# Reading an arginine-rich helical surface: an antibody against a PerC family regulator

The antibody in this post covers a mostly helical surface with a mixed character. Arginines supply a strong positive charge, one aspartate stands out as an acidic spot, and small and greasy side chains fill the ground between them. The target is a PerC family transcriptional regulator from Enterobacteriaceae. The binder is an antibody Fv, a heavy-chain variable domain paired with a light-chain one.

Target sequence: MNDAVSDDRSGKLSDAIAEQLEQKGLWRRAAGRWLVVLDGIADEKLREVVALRRNYCQRMAAGIKPDTRLSGG

Starting design: VH: EVQLVESGGGLVQPGGSLRLSCAASGFTIRKQGMHWVRQAPGKGLEWVAYILAYVGDKYYADSVKGRFTISADTSKNTAYLQMNSLRAEDTAVYYCARSPEYYDEDEEDIDGFDYWGQGTLVTVSS VL: DIQMTQSPSSLSASVGDRVTITCRASQSIHDDLAWYQQKPGKAPKLLIYSADNLQSGVPSRFSGSRSGTDFTLTISSLQPEDFATYYCQQDHNYFLTFGQGTKVEIK

This is the structural model for those sequences.
């Protein structure tokens, strides 16, 4: 019964710097900020949540590139 | 003092292989973006590959995808570029460079490649 | 792929001249633009990061600016040591690209 509380209540899941970067569309920088947040968390459940949040930022940064050299198209 | 030192360049025939090394000192590569950038004789700069060892991220330019592999050995503080199936157009000076991927509020965020090695020449010629 | 169109390809200038080099990004990259100086036989050197921040140890005659997707490097009073090739570079995503370079030559 604590999974939603862990995700919703944590100030570490709500990092102001990372969220500001996300709002500006600076996804690569936001991914880098979530690494700092990840380093500051020992709880394995919270670490997984932060890692997933970073992975989202990384996909947004990689998905912006229209790169025929990676996918052929 | 931050230093990057490339080695492993040389003369190789088309279809051959080389492994480049980038030994870092003055910082730990694990949480930094490590890149290879090349420059063909008389030409501009071309980004080649990227690794972030901390999480295992790797990205490649289309021109080298499938032929080159970037890796890192954090215990030796060294990044590598394994180059296979080399072509004449791969002839270049290869630089390693660092990007600050880790965005820490307590440290200034410096974009771009703030440190570069001296480069190592790879010549692909029959 | 984010293309960086740099101009001019080369220019000739005298010591003391004001020099302006431009790069245009093929899409919005916000401030994710760096400028490098490269002298023959040397590695590039970072001059400007995040479009307009001067790297430590770089003389104040160098400055950067942005207007939309247009980026400018300015050297306010060219010095003999500034004759070099200059590159812009975007790092907005993980697939980095450079402009083709601008060679600044002595007139």
């Amino acid at each position: 019964m604590n999974d939603a509380v862990s995700d919703d209540r944590s100030g570490k899941l709500s990092d102001a710097i990372a969220e500001q970067l996300e709002q500006k569309g600076l996804w690569r920088r936001a991914a880098g900020r979530w690494l700092v947040v990840l380093d500051g968390i020992a709880d394995e459940k919270l670490r997984e949540v932060v890692a997933l949040r970073r992975n989202y930022c990384q996909r947004m940064a990689a998905g912006i590139k229209p790169d025929t050299r990676l996918s052929g198209g | 003092e931050v230093q990057l030192v490339e080695s492993g360049g040389g003369l190789v025939q088309p279809g051959g292989s080389l492994r480049l090394s980038c030994a870092a000192s003055g910082f730990t590569i694990r949480k930094q973006g490590m890149h290879w950038v090349r420059q063909a004789p008389g030409k501009g700069l071309e980004w080649v590959a990227y690794i972030l060892a901390y999480v295992g991220d790797k990205y490649y330019a289309d021109s080298v995808k499938g032929r080159f592999t970037i890796s890192a050995d954090t215990s030796k503080n060294t990044a590598y570029l394994q180059m296979n199936s080399l072509r004449a157009e791969d002839t270049a000076v290869y630089y390693c460079a660092r990007s600050p991927e880790y965005y820490d509020e307590d440290e200034e965020d410096i974009d771009g490649f703030d440190y570069w090695g001296q480069g190592t020449l790879v010549t692909v010629s029959s | 792929d984010i293309q960086m169109t740099q101009s001019p390809s080369s220019l000739s200038a005298s010591v003391g001249d004001r020099v302006t080099i431009t790069c245009r990004a093929s899409q919005s990259i916000h401030d994710d633009l760096a400028w490098y100086q490269q002298k023959p036989g040397k590695a590039p050197k970072l001059l400007i990061y995040s479009a307009d921040n001067l790297q430590s140890g770089v003389p104040s005659r160098f400055s950067g600016s942005r207007s939309g997707t247009d980026f400018t490097l300015t050297i306010s009073s060219l010095q003999p040591e500034d004759f070099a090739t200059y590159y812009c570079q975007q790092d907005h995503n993980y697939f980095l690209t450079f402009g083709q370079g601008t060679k600044v030559e002595i007139k």

Residues are numbered sequentially along each chain as shown, not by an antibody numbering scheme.

The structures and the verdicts on binding here were all computed; none was measured in a laboratory.

In the starting model, the heavy chain does much of the charged work. K31 in CDR-H1 pairs with target D39, D57 in CDR-H2 with target R54, and E101 in CDR-H3 with target R28. D109 and D111, also in CDR-H3, both pair with target R29. Heavy-chain Y102 and Y103 cover the greasier ground around target L21, L35 and V36. The light chain reaches target R28, Q58 and A61 through Y94 in CDR-L3, and target R29 through D32 in CDR-L1.

Each trial below applied one or two mutations to the running best, which changed only when a variant scored above it.

## Trial 1: light-chain Y94→F

Light-chain Y94→F, in CDR-L3, scored far below the starting design, which stayed the running best. Y94 had packed against target R28, Q58 and A61. With phenylalanine there, the prediction no longer settled on a reliable placement, so no new contacts can be read. The mutation removes only a hydroxyl group and keeps the aromatic ring. The old contacts, which were all packing, do not explain so large a drop.

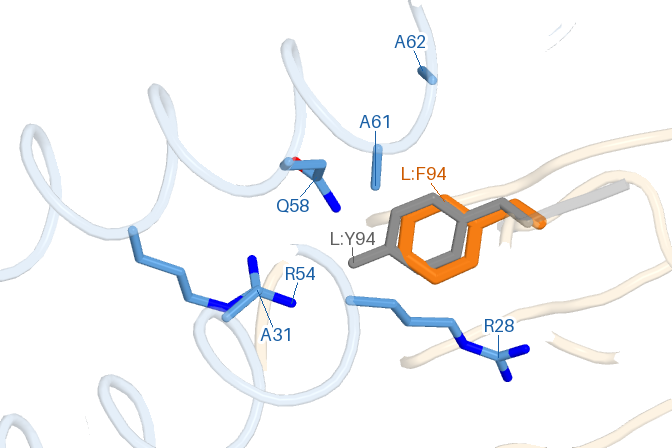
Light-chain Y94→F laid onto the earlier design's pose, with the old side chain gray, the new one orange and target residues including R28, Q58 and A61 blue. In every panel, a dashed line is a polar contact in that particular model; the text follows the consensus of the predictions, so the two can differ.

## Trial 2: heavy-chain D104→Y + light-chain D91→N

Heavy-chain D104→Y, in CDR-H3, and light-chain D91→N, in CDR-L3, together gave a variant predicted to bind better, and it became the running best. D104 had only grazed target R33 and V36, and Y104 made no lasting contact either. At position 91, the backbone hydrogen bond to target R28 survived, and N91 also packed against that arginine. Around it, heavy-chain D111 and light-chain D32 formed salt bridges with R28 while heavy-chain E101 lost its own. The gain may reflect this resettling around R28, but the pair does not show which mutation mattered.

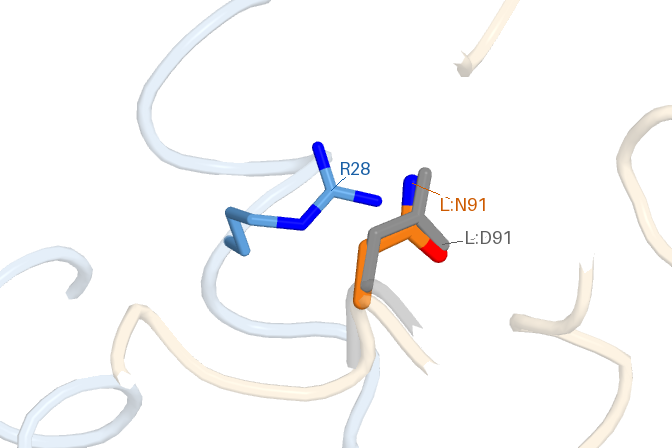
Light-chain D91→N beside target R28.

## Trial 3: heavy-chain D57→E + light-chain N91→S

With heavy-chain D57→E, in CDR-H2, and light-chain N91→S, in CDR-L3, the modelled interface deteriorated, and neither mutation was kept. E57 has the same charge as D57 on a longer side chain. It held the salt bridge to target R54 but lost the packing on target Q58. S91 merely brushed target R28, where N91 had offered a backbone hydrogen bond and packing, and light-chain D32 lost its salt bridge to the same arginine. The weaker hold on R28 is a plausible cause, though the two mutations were not separated.

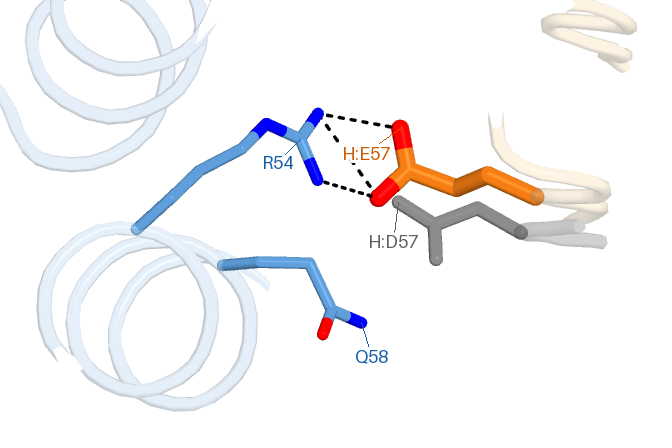
Heavy-chain D57→E near target R54 and Q58.

## Trial 4: heavy-chain D106→N + heavy-chain D109→G

Heavy-chain D106→N and D109→G, both in CDR-H3, made a variant that was superior by the score and became the running best. Neither aspartate had a lasting contact with the target in the model being mutated. N106 made none either, and G109 only skimmed target R29. The changes came from their neighbors: E101 regained its salt bridge with target R28, and I110 packed against target R28 and R29. In exchange, heavy-chain D111 and light-chain D32 let go of R28. Removing two acids that were not engaging the target may have let the loop settle differently, but the contacts cannot divide the credit.

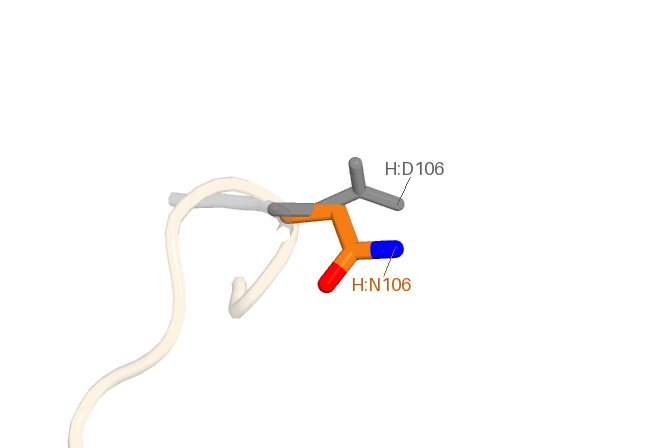
Heavy-chain D106→N, with no target residue close enough to be drawn.

## Trial 5: heavy-chain Y54→I

Heavy-chain Y54→I, in CDR-H2, scored about level with the running best, so it was not carried forward. On paper the exchange looks costly. Y54 had packed on target L35 and L38 and hydrogen-bonded to target D39 and R47, whereas I54 just touched D39. The contacts do not explain why the prediction held steady. They do suggest that this tyrosine's many interactions counted for less than their number implies.

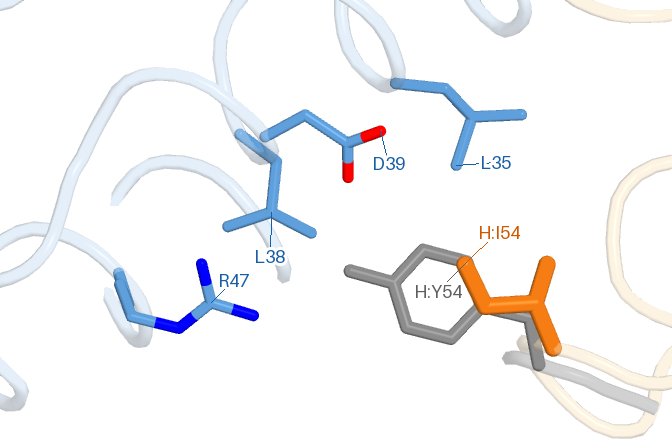
Heavy-chain Y54→I near target L35, L38, D39 and R47.

## Trial 6: light-chain H92→Y + light-chain N93→D

Light-chain H92→Y and N93→D, neighbors in CDR-L3, were expected to make a much weaker binder, and the running best stood. Y92 gained contacts, hydrogen-bonding to the backbone of target G25 and packing on target L26. D93 lost the backbone hydrogen bond that N93 had made to target R28. The whole pose also shifted, and heavy-chain V55, D57 and Y59 in CDR-H2 lost contacts with target R54 and Q58. The disturbance on the heavy-chain side may have outweighed the local gains, though which mutation caused it is unknown.

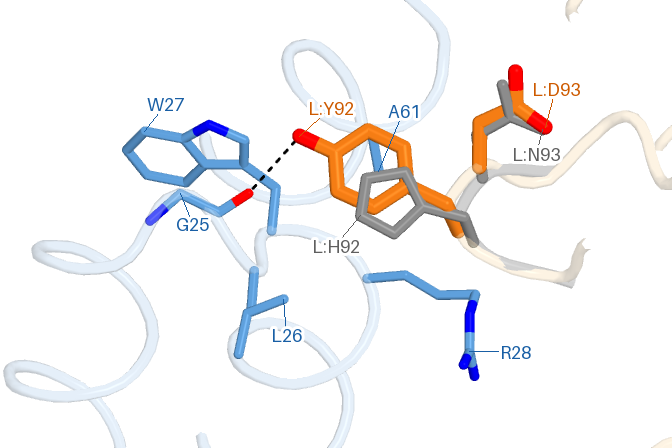
Light-chain H92→Y and N93→D near target residues including G25, L26 and R28.

## Trial 7: heavy-chain Y104→G

Heavy-chain Y104→G, in CDR-H3, was predicted to bind worse and was set aside. By this stage Y104 packed on target V36. Glycine has no side chain to do so, and it made no lasting contact. Nearby, heavy-chain Y102 also lost its packing on V36, Y103 its packing on target I17, and V55 its packing on target R54. The likeliest reason is the loss of the large aromatic side chain, and here a single mutation isolates the effect.

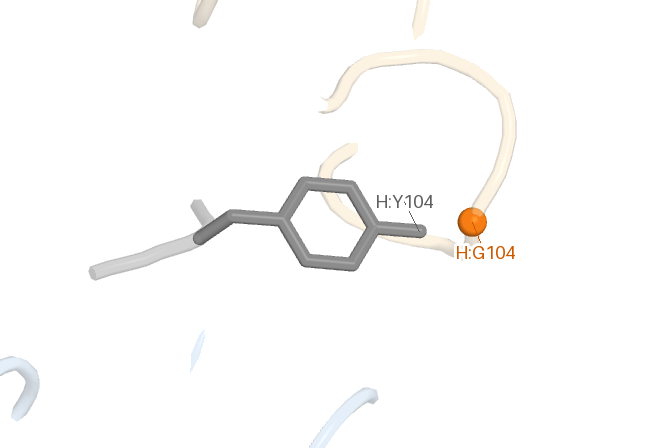
Heavy-chain Y104→G, with the old binder laid onto the new pose and no target residue close enough to be drawn.

## Trial 8: heavy-chain K31→N + heavy-chain Y104→I

Combining heavy-chain K31→N, in CDR-H1, with Y104→I, in CDR-H3, dropped the variant far below the running best, which was retained. K31 had formed a salt bridge with target D39, and Y104 had packed on target V36. The prediction gave no trustworthy placement for the variant, so its new contacts are unknown. Asparagine has no charge with which to answer D39, which may be part of the problem, but the isoleucine could also have contributed.

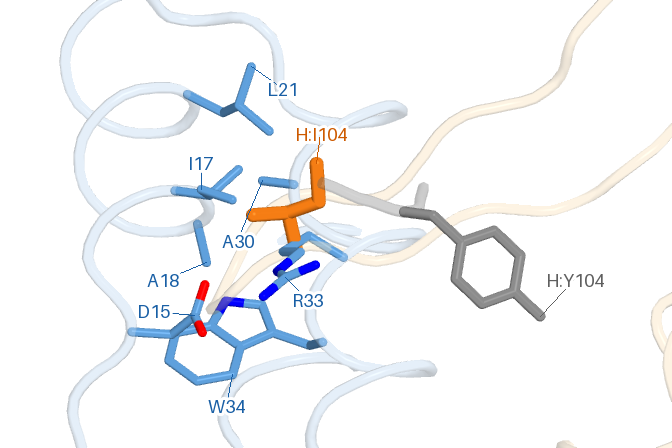
Heavy-chain Y104→I laid onto the earlier design's pose, near target residues including I17, L21 and R33.

## Trial 9: light-chain F95→P

Light-chain F95→P, in CDR-L3, improved the modelled interface and was carried forward as the running best. F95 had packed on target A62, while P95 made no lasting contact. Other losses included the light-chain N93 backbone hydrogen bond to target R28. The gains lay on the heavy chain, in CDR-H2: Y50 hydrogen-bonded to target R54, L52 packed on target L35, and V55 made a backbone hydrogen bond to target N55. Proline is more rigid than phenylalanine and may have steadied the loop, but the contacts do not establish that.

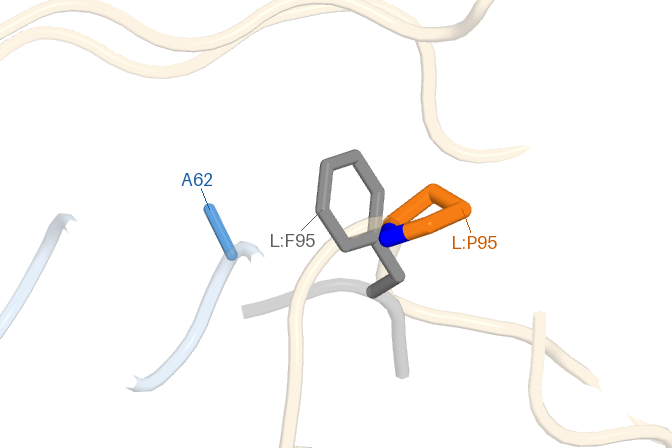
Light-chain F95→P near target A62.

## Trial 10: light-chain D32→Y + light-chain N91→F

Light-chain D32→Y, in CDR-L1, and N91→F, in CDR-L3, made a variant inferior by the score, and the running best remained. D32 had formed a salt bridge with target R29. Y32 packed on that arginine and on target L26 instead. F91 kept the backbone hydrogen bond to target R28 and added packing, while light-chain Y94 lost its own packing there. Trading an acid for a neutral ring beside an arginine may have cost something, even though heavy-chain D111 picked up a salt bridge with R29. The share due to F91 is unclear.

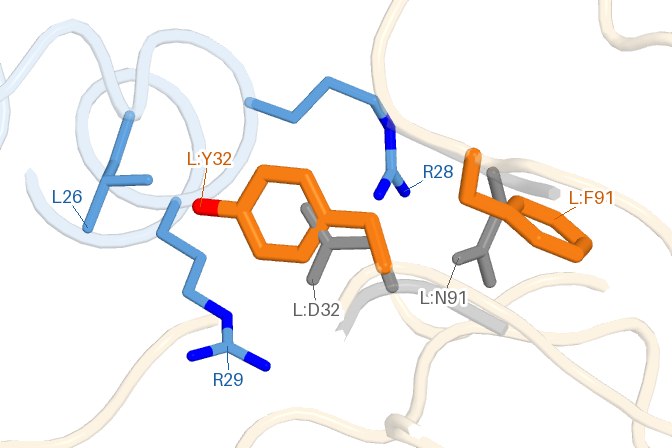
Light-chain D32→Y and N91→F near target L26, R28 and R29.

## Trial 11: light-chain Y94→K

Light-chain Y94→K, in CDR-L3, was expected to be a far weaker binder and was not kept. Y94 was now well embedded, packing on target R28, Q58, A61 and A62, hydrogen-bonding to Q58, and sharing a backbone-to-backbone hydrogen bond with A61. No dependable pose emerged for K94. A plausible reason is charge: lysine brings a positive group to a spot beside the positive R28.

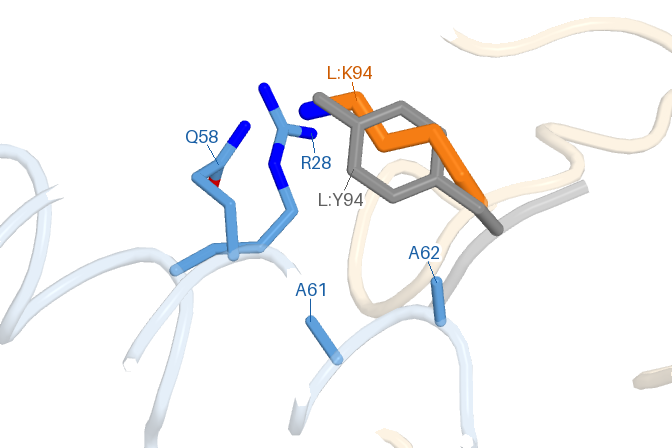
Light-chain Y94→K laid onto the earlier design's pose, near target R28, Q58, A61 and A62.

## Trial 12: heavy-chain L52→R + heavy-chain Y54→W

Heavy-chain L52→R and Y54→W, both in CDR-H2, left the variant scoring far below the running best, which did not change. R52 still packed on target L35 but put its positive charge close to target R54. W54 kept the packing on target L35, L38 and D39 but lost the hydrogen bonds to D39 and R47. Heavy-chain E101 also lost its salt bridge with R54. Repulsion between like charges at R52 is a reasonable suspect, though tryptophan's part cannot be excluded.

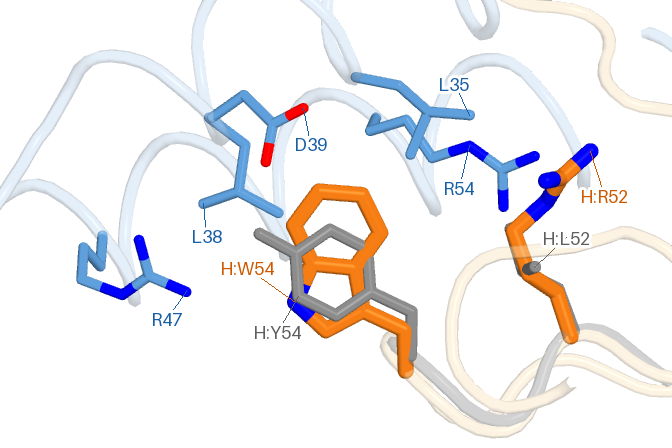
Heavy-chain L52→R and Y54→W near target L35, L38, D39, R47 and R54.

## Trial 13: heavy-chain E101→S + heavy-chain Y102→S

Replacing two CDR-H3 neighbors, heavy-chain E101→S and Y102→S, made the modelled interface deteriorate sharply, so both originals stayed. E101 had formed salt bridges with target R28 and R54, and S101 was left with a glancing touch on target L35. Y102 had packed on target L35, V36 and D39 and hydrogen-bonded to D39, while S102 only brushed target G32 and R33. Serine is small and uncharged, so it probably could replace neither the acid nor the aromatic ring.

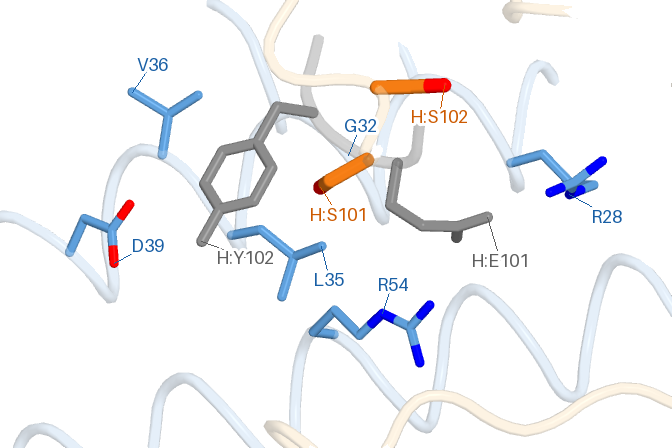
Heavy-chain E101→S and Y102→S near target residues including R28, L35, V36, D39 and R54.

## Trial 14: light-chain Y94→L

Light-chain Y94→L, in CDR-L3, came out essentially even with the running best and was not adopted. L94 kept the packing on target Q58, A61 and A62, along with the backbone-to-backbone hydrogen bond to A61. It lost the packing on target R28 and the hydrogen bond to Q58. A neutral, greasy side chain suits the small alanines, which may be why the prediction barely moved.

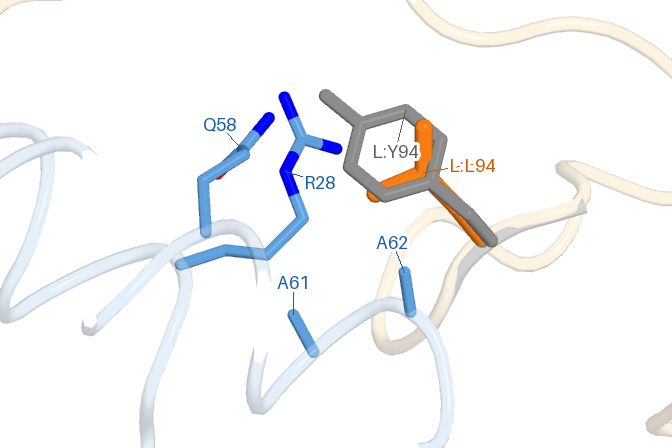
Light-chain Y94→L near target R28, Q58, A61 and A62.

## Trial 15: heavy-chain E101→L + heavy-chain I110→P

Heavy-chain E101→L and I110→P, both in CDR-H3, were together predicted to bind much worse, and the running best held. L101 packed on target L35 but could not replace the salt bridges of E101 with target R28 and R54. P110 lost the packing of I110 on target R28 and R29. Heavy-chain D111 did gain salt bridges to both of those arginines, yet contacts in CDR-H2 fell away. The missing acid at 101 is a likely contributor, with the proline's share unresolved.

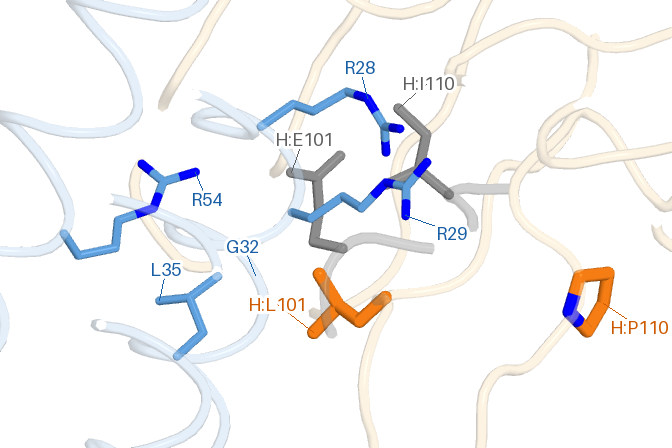
Heavy-chain E101→L and I110→P near target residues including R28, R29, L35 and R54.

## Trial 16: heavy-chain D57→N + heavy-chain Y102→D

Heavy-chain D57→N, in CDR-H2, and Y102→D, in CDR-H3, yielded a variant far inferior by the score, and neither was carried forward. N57 exchanged the salt bridge with target R54 for hydrogen bonds to R54 and N55. D102 packed only on target V36, losing the contacts Y102 had made with target L35 and D39. An added acid near the acidic D39 is poorly matched, which may explain part of the fall, as may the charge lost at 57.

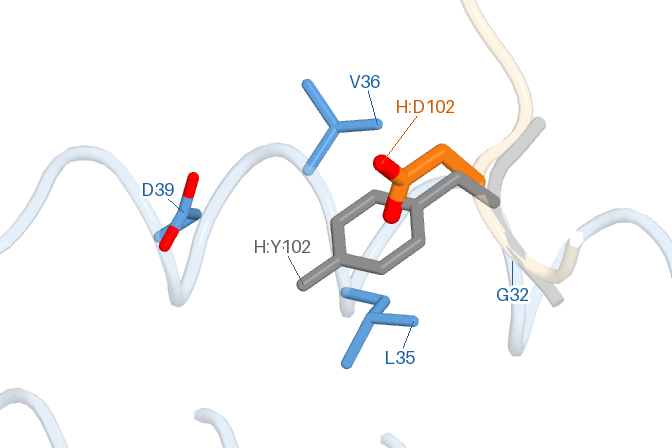
Heavy-chain Y102→D near target G32, L35, V36 and D39.

## The overall best design

The best design overall was the one reached with light-chain F95→P. It also carries heavy-chain D104→Y, D106→N and D109→G and light-chain D91→N, and it is predicted to bind far better than the starting design.

Final design: VH: EVQLVESGGGLVQPGGSLRLSCAASGFTIRKQGMHWVRQAPGKGLEWVAYILAYVGDKYYADSVKGRFTISADTSKNTAYLQMNSLRAEDTAVYYCARSPEYYYENEEGIDGFDYWGQGTLVTVSS VL: DIQMTQSPSSLSASVGDRVTITCRASQSIHDDLAWYQQKPGKAPKLLIYSADNLQSGVPSRFSGSRSGTDFTLTISSLQPEDFATYYCQQNHNYPLTFGQGTKVEIK

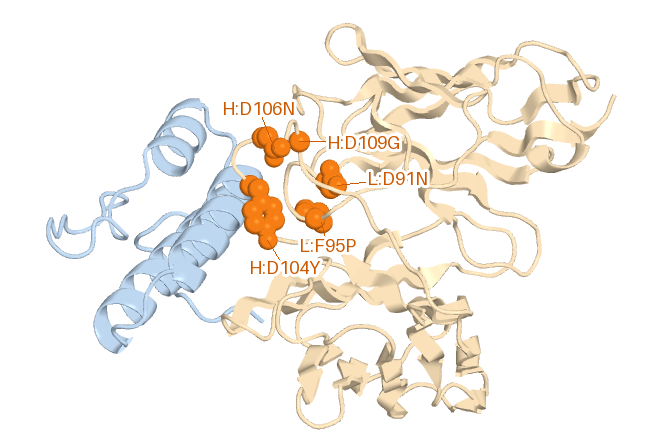
The whole final complex, with the target pale blue, the binder pale orange and the side chains that differ from the start shown as orange spheres.

## What this target wants from a binder

The predictions favor acids aimed at the target's arginines. Heavy-chain E101 faces R28 and R54, and both variants without its charge fell far, though each carried a second mutation. Heavy-chain D57 faces R54; neither glutamate nor asparagine was an improvement, again in pairs. Light-chain D32 seems to play a similar part at R29. More acid is not automatically better, since the design improved when heavy-chain D106 and D109 were replaced together.

Near target D39 the preference reverses. A positive side chain at heavy-chain 31 fits, and a large aromatic at heavy-chain 102 can cover L35 and V36 while hydrogen-bonding to D39. Serine and aspartate at 102 both appeared in much weaker predictions, alongside other mutations. At heavy-chain 104 the predictions favor tyrosine over glycine, while the case against isoleucine is clouded by the loss of K31.

Light-chain 94 lies over A61 and A62 and seems to want a neutral side chain that packs. Leucine matched tyrosine and lysine failed badly, but phenylalanine's poor result in an earlier background remains unexplained. Proline at light-chain 95 was favored on its own. Asparagine at light-chain 91 was part of an improvement, while serine and phenylalanine there appeared only in weaker pairs. Heavy-chain 54 looks more forgiving, since isoleucine held level.

The clearest thing to avoid is positive charge beside R28 or R54, followed by acid beside D39. A contact count is also a poor guide here: Y54→I lost many contacts without a predicted penalty, and F95→P gave up its own contact in a design that was predicted to improve.